# Substitutions in a minibinder against a D-alanyl-D-alanine carboxypeptidase

The target was an alphaproteobacterial D-alanyl-D-alanine carboxypeptidase, or possibly one domain of it: MNEYRKRVKKLEEIGRIRLSRNFWLREFLHSEIAAVHGITNKPDDLELAVAAGSRLCKELLEPLHQTFGSVRIRSGYRSWELNALGHRLGLGCASNEKNRAAHIWDRRDVEGRMGATACIVIPWFADYLEGGGDWRAMASWLYDHIPFASVTFFQRLGAFNLQWREEPERTVRSWRQPKGKLVLGDSLYPSSVRKAYSQFPPFCG

The starting binder had 81 residues: DEEEAQKFFKSAFIALKQSVDDDEYSMRTLKGALKYARKNGFDGKLILKFLEKYAEEVKDYPELYAQAKKLVEEYKKLYGS

Every structure and outcome here was computed, and none was measured in an assay.

In the starting model, the binder's first helix lay along target E32, I33, V36 and H37, and its first two helices both reached target L89 and L91. The loop between those helices, together with the start of the second, met target R74, Q155, R156, W175 and K179. Each round modified the best design so far, called the parent sequence, and was judged against it.

## Round 1: S11→A and D22→E

Binder S11, in the first helix, rested against target I33 and hydrogen-bonded to H37. Binder D22, in the loop, touched target Q155 and W175.

The prediction for this pair was a large setback, and neither substitution was kept. The variant could not be placed reliably on the target. Losing the serine hydroxyl or lengthening the loop side chain could each have been responsible.

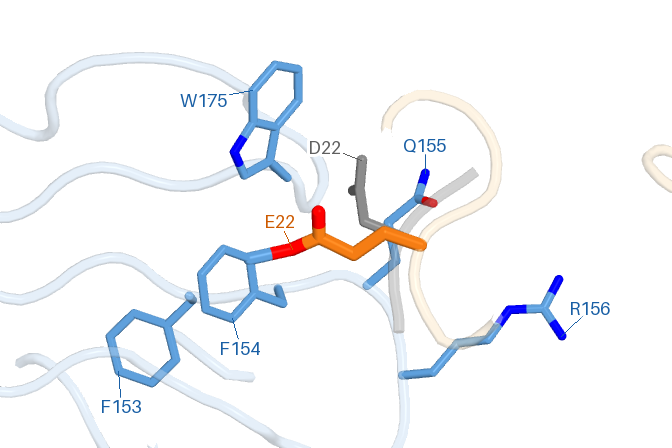
D22→E near target F154, Q155, R156 and W175, with the old side chain gray, the new one orange and target residues blue. Dashes in these pictures mark polar contacts in a single prediction; only those that persist from model to model count as bonds in the text.

## Round 2: F42→Y

Binder F42 sat in a loop beyond the second helix and made no consistent contact with the target.

This variant was predicted to bind about as well as the parent sequence, which stayed in place. The tyrosine also lay outside the interface, probably explaining why its hydroxyl mattered little, although binder A15 lost contact with target L91.

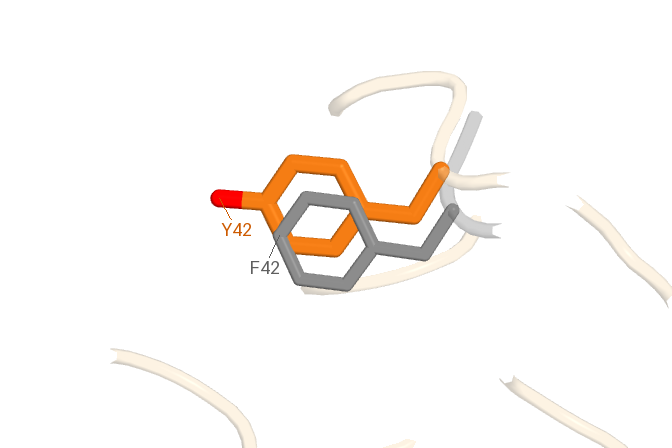
F42→Y, with no target residue near enough to be shown.

## Round 3: R28→E and Y36→L

Both positions lay in the binder's second helix, where R28 leaned on target W175 and Y36 on target L89.

Together the substitutions sharply lowered predicted affinity and were discarded. No dependable model of the complex emerged. Arginine can stack on a tryptophan ring in a way glutamate cannot, and leucine has less reach than tyrosine, so either change may have removed useful packing.

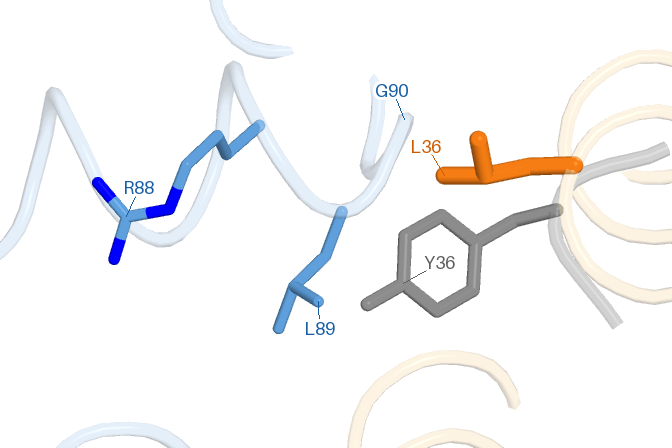
Y36→L beside target R88, L89 and G90.

## Round 4: D22→N

The binder's loop aspartate, which lay against target Q155 and W175, was exchanged for its neutral amide.

The computed result was an improvement, and this variant became the parent sequence. N22 kept the contact with target W175, while binder D21 gained one with target F154 and binder E24 lost its salt bridge to target K179. Removing a charge from a run of acidic residues, with little change in shape, may have helped the loop settle against these aromatic rings.

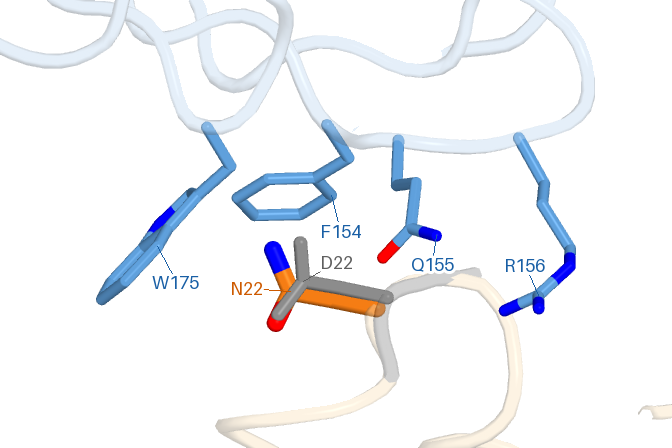
D22→N among target F154, Q155, R156 and W175.

## Round 5: K10→I, S11→Q and I14→H

Along the binder's first helix, K10 touched target V36, S11 met target I33 and H37, and I14 covered target E32 and I33.

The triple variant was predicted to bind far worse and was dropped. Its position on the target was too uncertain to assign contacts. A longer residue at 11 may have crowded the helix, or histidine may have matched target I33 poorly, but the three effects could not be separated.

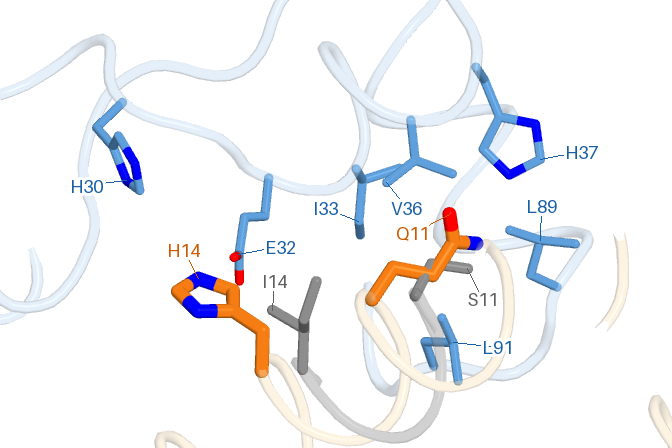
S11→Q and I14→H facing target E32, I33, V36 and H37.

## Round 6: A33→G

Binder A33, in the second helix, only grazed target L89, G90 and L91.

Removing its methyl group left predicted affinity essentially unchanged, and the alanine was retained. Glycine still brushed target L89 and G90, which suggested that the methyl contributed little. The salt bridge from binder E24 to target K179 returned without evident benefit.

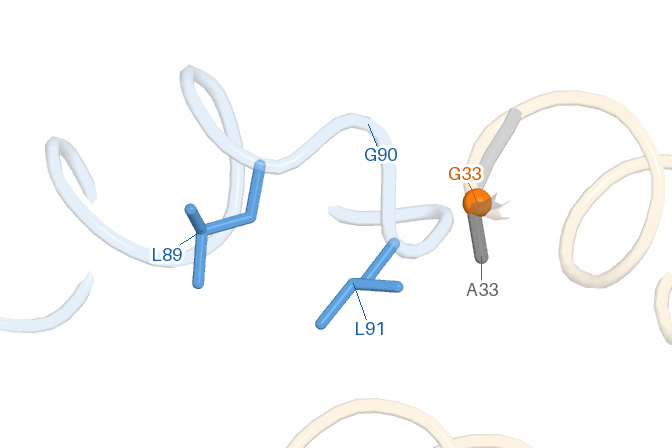
A33→G next to target L89, G90 and L91.

## Round 7: A12→Y

Binder A12, in the first helix, made only glancing contact with target L91.

The prediction here was a setback, so the parent sequence stood. Tyrosine did reach target L91, and binder Q18 and V20 found new partners. However, binder S11 lost its contact with target I33, V20 its backbone hydrogen bond to target R156, and D21 its salt bridge to target R74. The large ring seems to have gained its contact by shifting the binder at the expense of others.

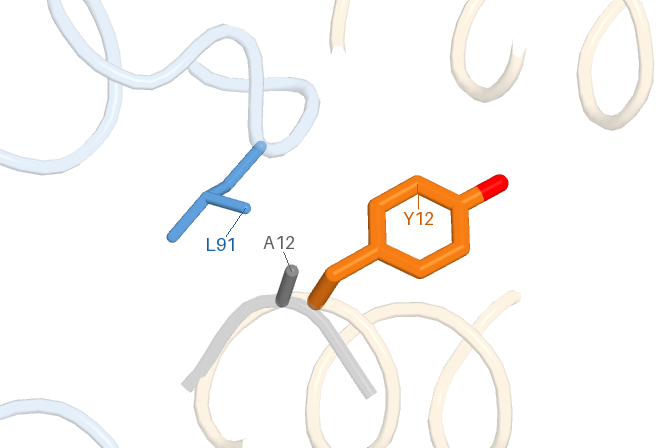
A12→Y beside target L91.

## Round 8: A12→L, Y25→K and G32→N

Binder A12 again started at the edge of target L91. In the binder's second helix, Y25 lay on target G92 and hydrogen-bonded to its backbone, while G32 skimmed target L89 and G90.

This variant was predicted to bind better, and all three substitutions were carried forward. L12 packed against target L91, whereas K25 and N32 made only marginal contacts. Binder D21 added a contact with target L157, and E24 regained its salt bridge to target K179. Leucine may have supplied hydrophobic packing without the disruption seen with tyrosine, though none of the three was tested alone.

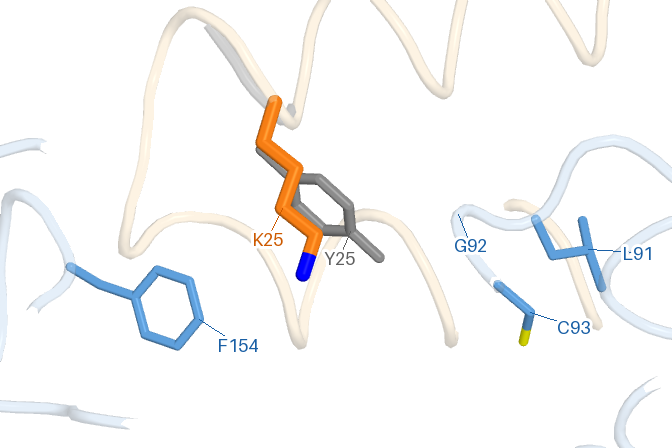
Y25→K near target L91, G92, C93 and F154.

## Round 9: D21→K, N22→K and E24→M

Binder D21 formed a salt bridge with target R74, touched F154 and L157, and made backbone hydrogen bonds with Q155 and R156. Binder N22 and E24 both met target W175, and E24 also paired with target K179.

These substitutions greatly reduced predicted affinity and were not kept. No convincing bound arrangement was found. A likely reason was electrostatic, since the binder lost two carboxylates and gained two lysines opposite a basic patch of the target.

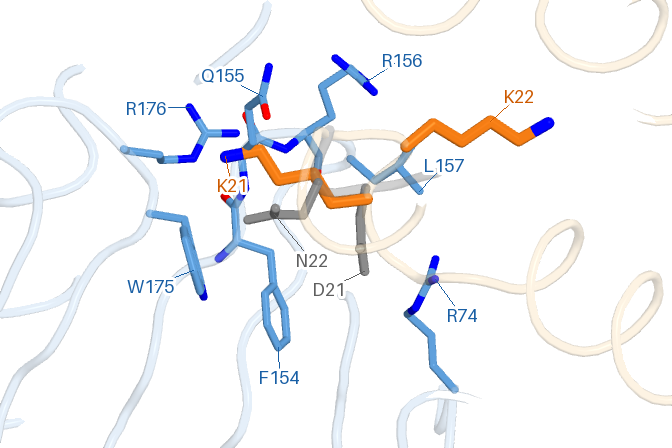
D21→K and N22→K, overlaid on the parent sequence's pose, near target R74, Q155, R156 and W175.

## Round 10: S11→T

Binder S11 sat against target I33 and hydrogen-bonded to H37. Threonine retained the hydroxyl and added a methyl group.

The computed outcome was a large setback, and serine stayed. T11 preserved both local interactions, but binder L12 lost contact with target L91 and Y36 with target R88, while binder K7 and D21 gained packing. The branched side chain may have nudged the helix out of a close fit, although the contacts only partly explained so large an effect.

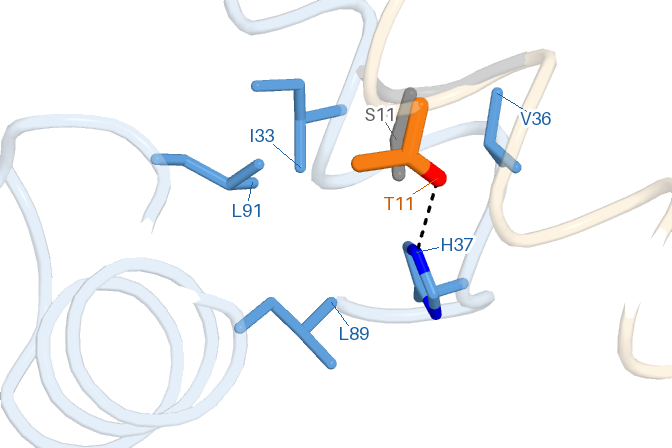
S11→T among target I33, V36, H37, L89 and L91.

## Round 11: I14→R, D21→Q and K25→S

Binder I14 lay across target E32 and I33, D21 held the salt bridge to target R74, and K25 lightly touched target G92 and F154.

The variant was expected to bind much more weakly and was set aside. R14 formed a salt bridge with target E32 but left I33. Q21 kept the backbone hydrogen bonds, yet offered target R74 only a neutral hydrogen bond, and S25 had no lasting contact. The new ion pair apparently could not make up for what was lost.

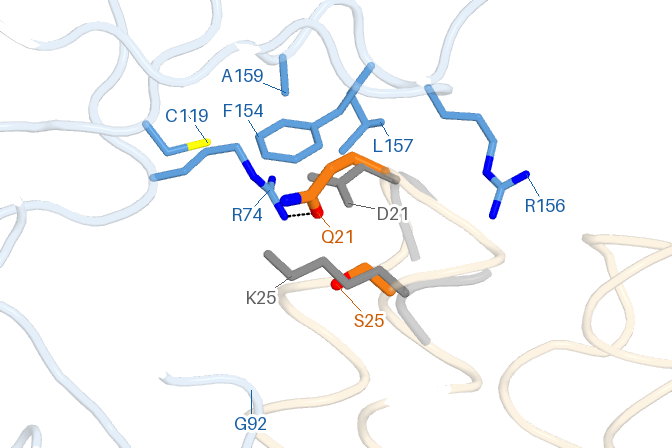
D21→Q and K25→S with target R74, G92, F154, R156 and A159.

## Round 12: I14→L and N22→L

Binder I14 contacted target E32 and I33 from the first helix, and N22 contacted target W175 from the loop.

The two leucines cut predicted affinity severely, leaving the parent sequence unchanged. L14 retained only target E32, and L22 merely brushed target Q155. Binder V20, D21 and D23 also lost backbone hydrogen bonds to target Q155 or R156. The loop had probably slipped, though either substitution could have contributed.

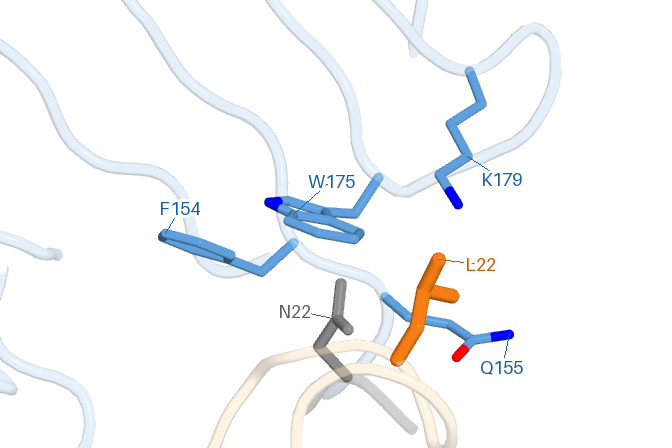
N22→L near target F154, Q155, W175 and K179.

## Round 13: N22→Q

Binder N22, resting on target W175, was lengthened by one methylene with its amide preserved.

In the prediction this was a large setback, and asparagine was retained. Q22 lay against target F154 instead of W175, and binder D21 gained packing with target R156. Because the functional group was the same, side-chain length appeared to matter at this position.

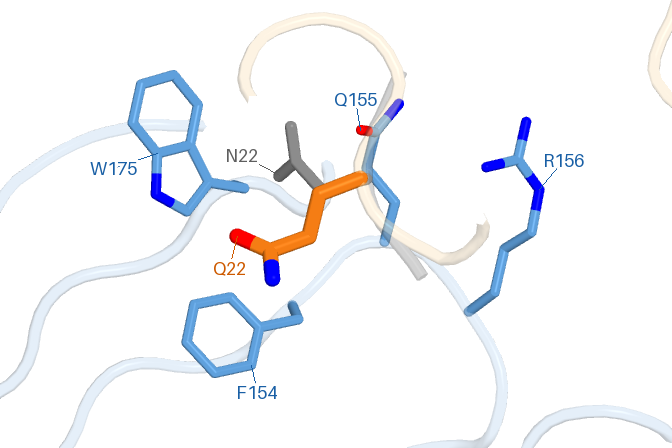
N22→Q among target F154, Q155, R156 and W175.

## Round 14: D23→S

Binder D23, at the start of the second helix, lay against target Q155 and hydrogen-bonded to it through both backbone and side chain. It also formed a salt bridge with target R156.

The serine variant was predicted to bind worse and was not adopted. S23 kept the backbone bond to target Q155 but lost the side-chain interactions there, and the salt bridge became an ordinary hydrogen bond. Neighbouring contacts also rearranged. Serine was presumably unable to serve both partners as the carboxylate had.

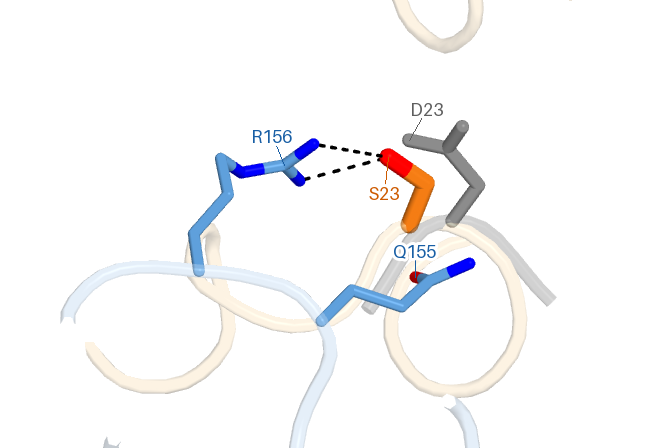
D23→S beside target Q155 and R156.

## Round 15: T29→Y

Binder T29, in the middle of the second helix, nestled against target L91.

Tyrosine lowered modelled affinity steeply, so threonine remained. The ring met target G92 instead, and binder K25 reached target W175, while binder D21 lost both its salt bridge to target R74 and its contact with L157. As in round 7, aromatic bulk near target L91 seemed to disturb the loop's fit.

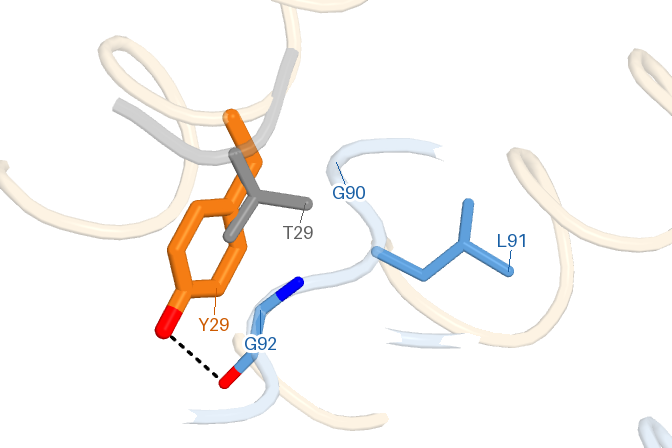
T29→Y next to target G90, L91 and G92.

## Round 16: D1→S and V20→L

Binder D1, at the amino terminus, had no regular partner on the target. Binder V20, in the loop, hydrogen-bonded through its backbone to target R156.

This variant was predicted to bind more tightly and became the parent sequence. S1 remained free of the target and L20 kept the same backbone bond, so the contacts did not explain the gain, and neither substitution could be credited alone.

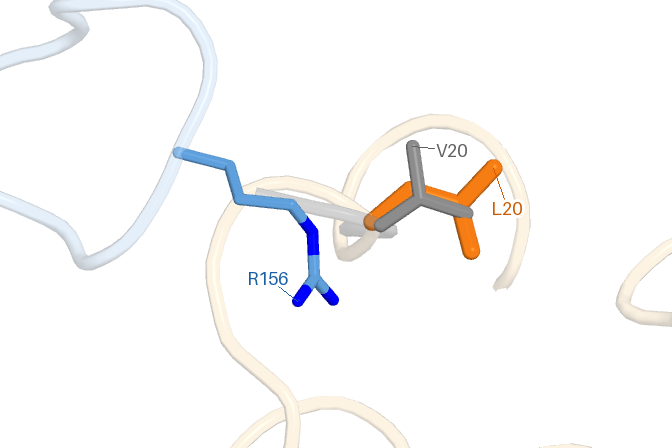
V20→L beside target R156.

## Round 17: I14→V and D23→T

Binder I14 still covered target E32 and I33, and D23 still linked target Q155 and R156.

The pair brought a large drop in predicted affinity and was discarded. V14 kept both neighbours, but T23 retained only the backbone hydrogen bond to target Q155, and binder K7 lost contact with target V36. Loss of the carboxylate was a plausible cause, consistent with round 14, although the smaller valine may have added to it.

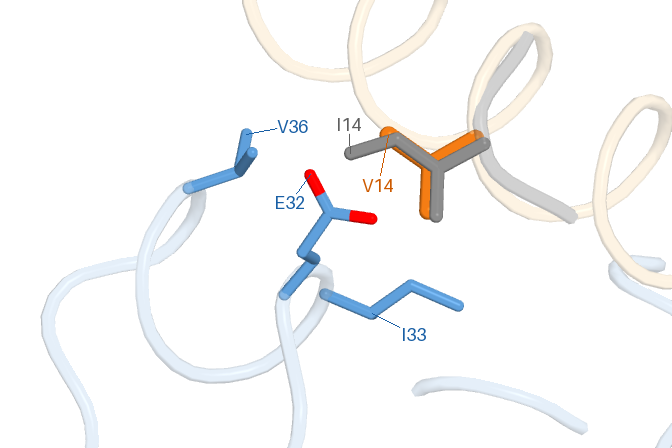
I14→V facing target E32, I33 and V36.

## The final design and what the target favors

The best design was the one from round 16: SEEEAQKFFKSLFIALKQSLDNDEKSMRTLKNALKYARKNGFDGKLILKFLEKYAEEVKDYPELYAQAKKLVEEYKKLYGS

It carried D1→S, A12→L, V20→L, D22→N, Y25→K and G32→N. It was predicted to bind far better than the starting design, and its interface was modelled with confidence.

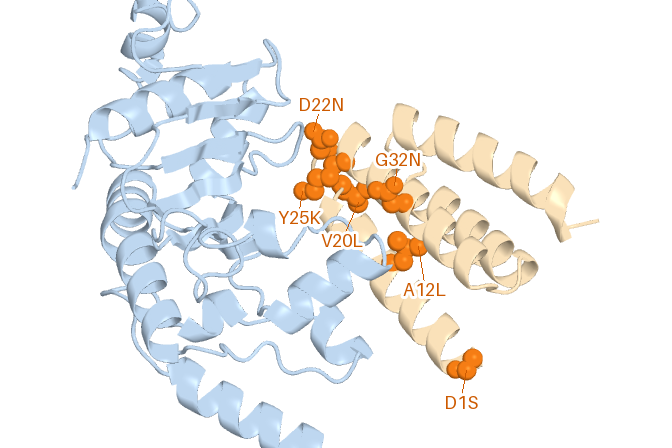
The final complex, with the target pale blue, the binder pale orange and the side chains that differ from the start as orange spheres.

Opposite the target's basic patch, the predictions favored aspartates at binder positions 21 and 23, paired with target R74 and R156 and supported by backbone hydrogen bonds to target Q155 and R156. The evidence was more direct for D23, since D21 was only changed alongside other residues. Between them, binder position 22 did best with a short, neutral asparagine against target W175.

Along the binder's first helix, they favored a small serine at 11, hydrogen-bonded to target H37, and probably isoleucine at 14 over target E32 and I33. Around target L91, the best model used small or medium side chains, namely binder L12, A15 and T29, with the rings of binder F8 and Y36 against target L89.

The predictions argued against enlarging binder positions 11 or 22, placing tyrosine at 12 or 29, and giving up the negative charges at 21 and 23. They favored extra packing only where it left the loop's hold on target R74, Q155 and R156 intact.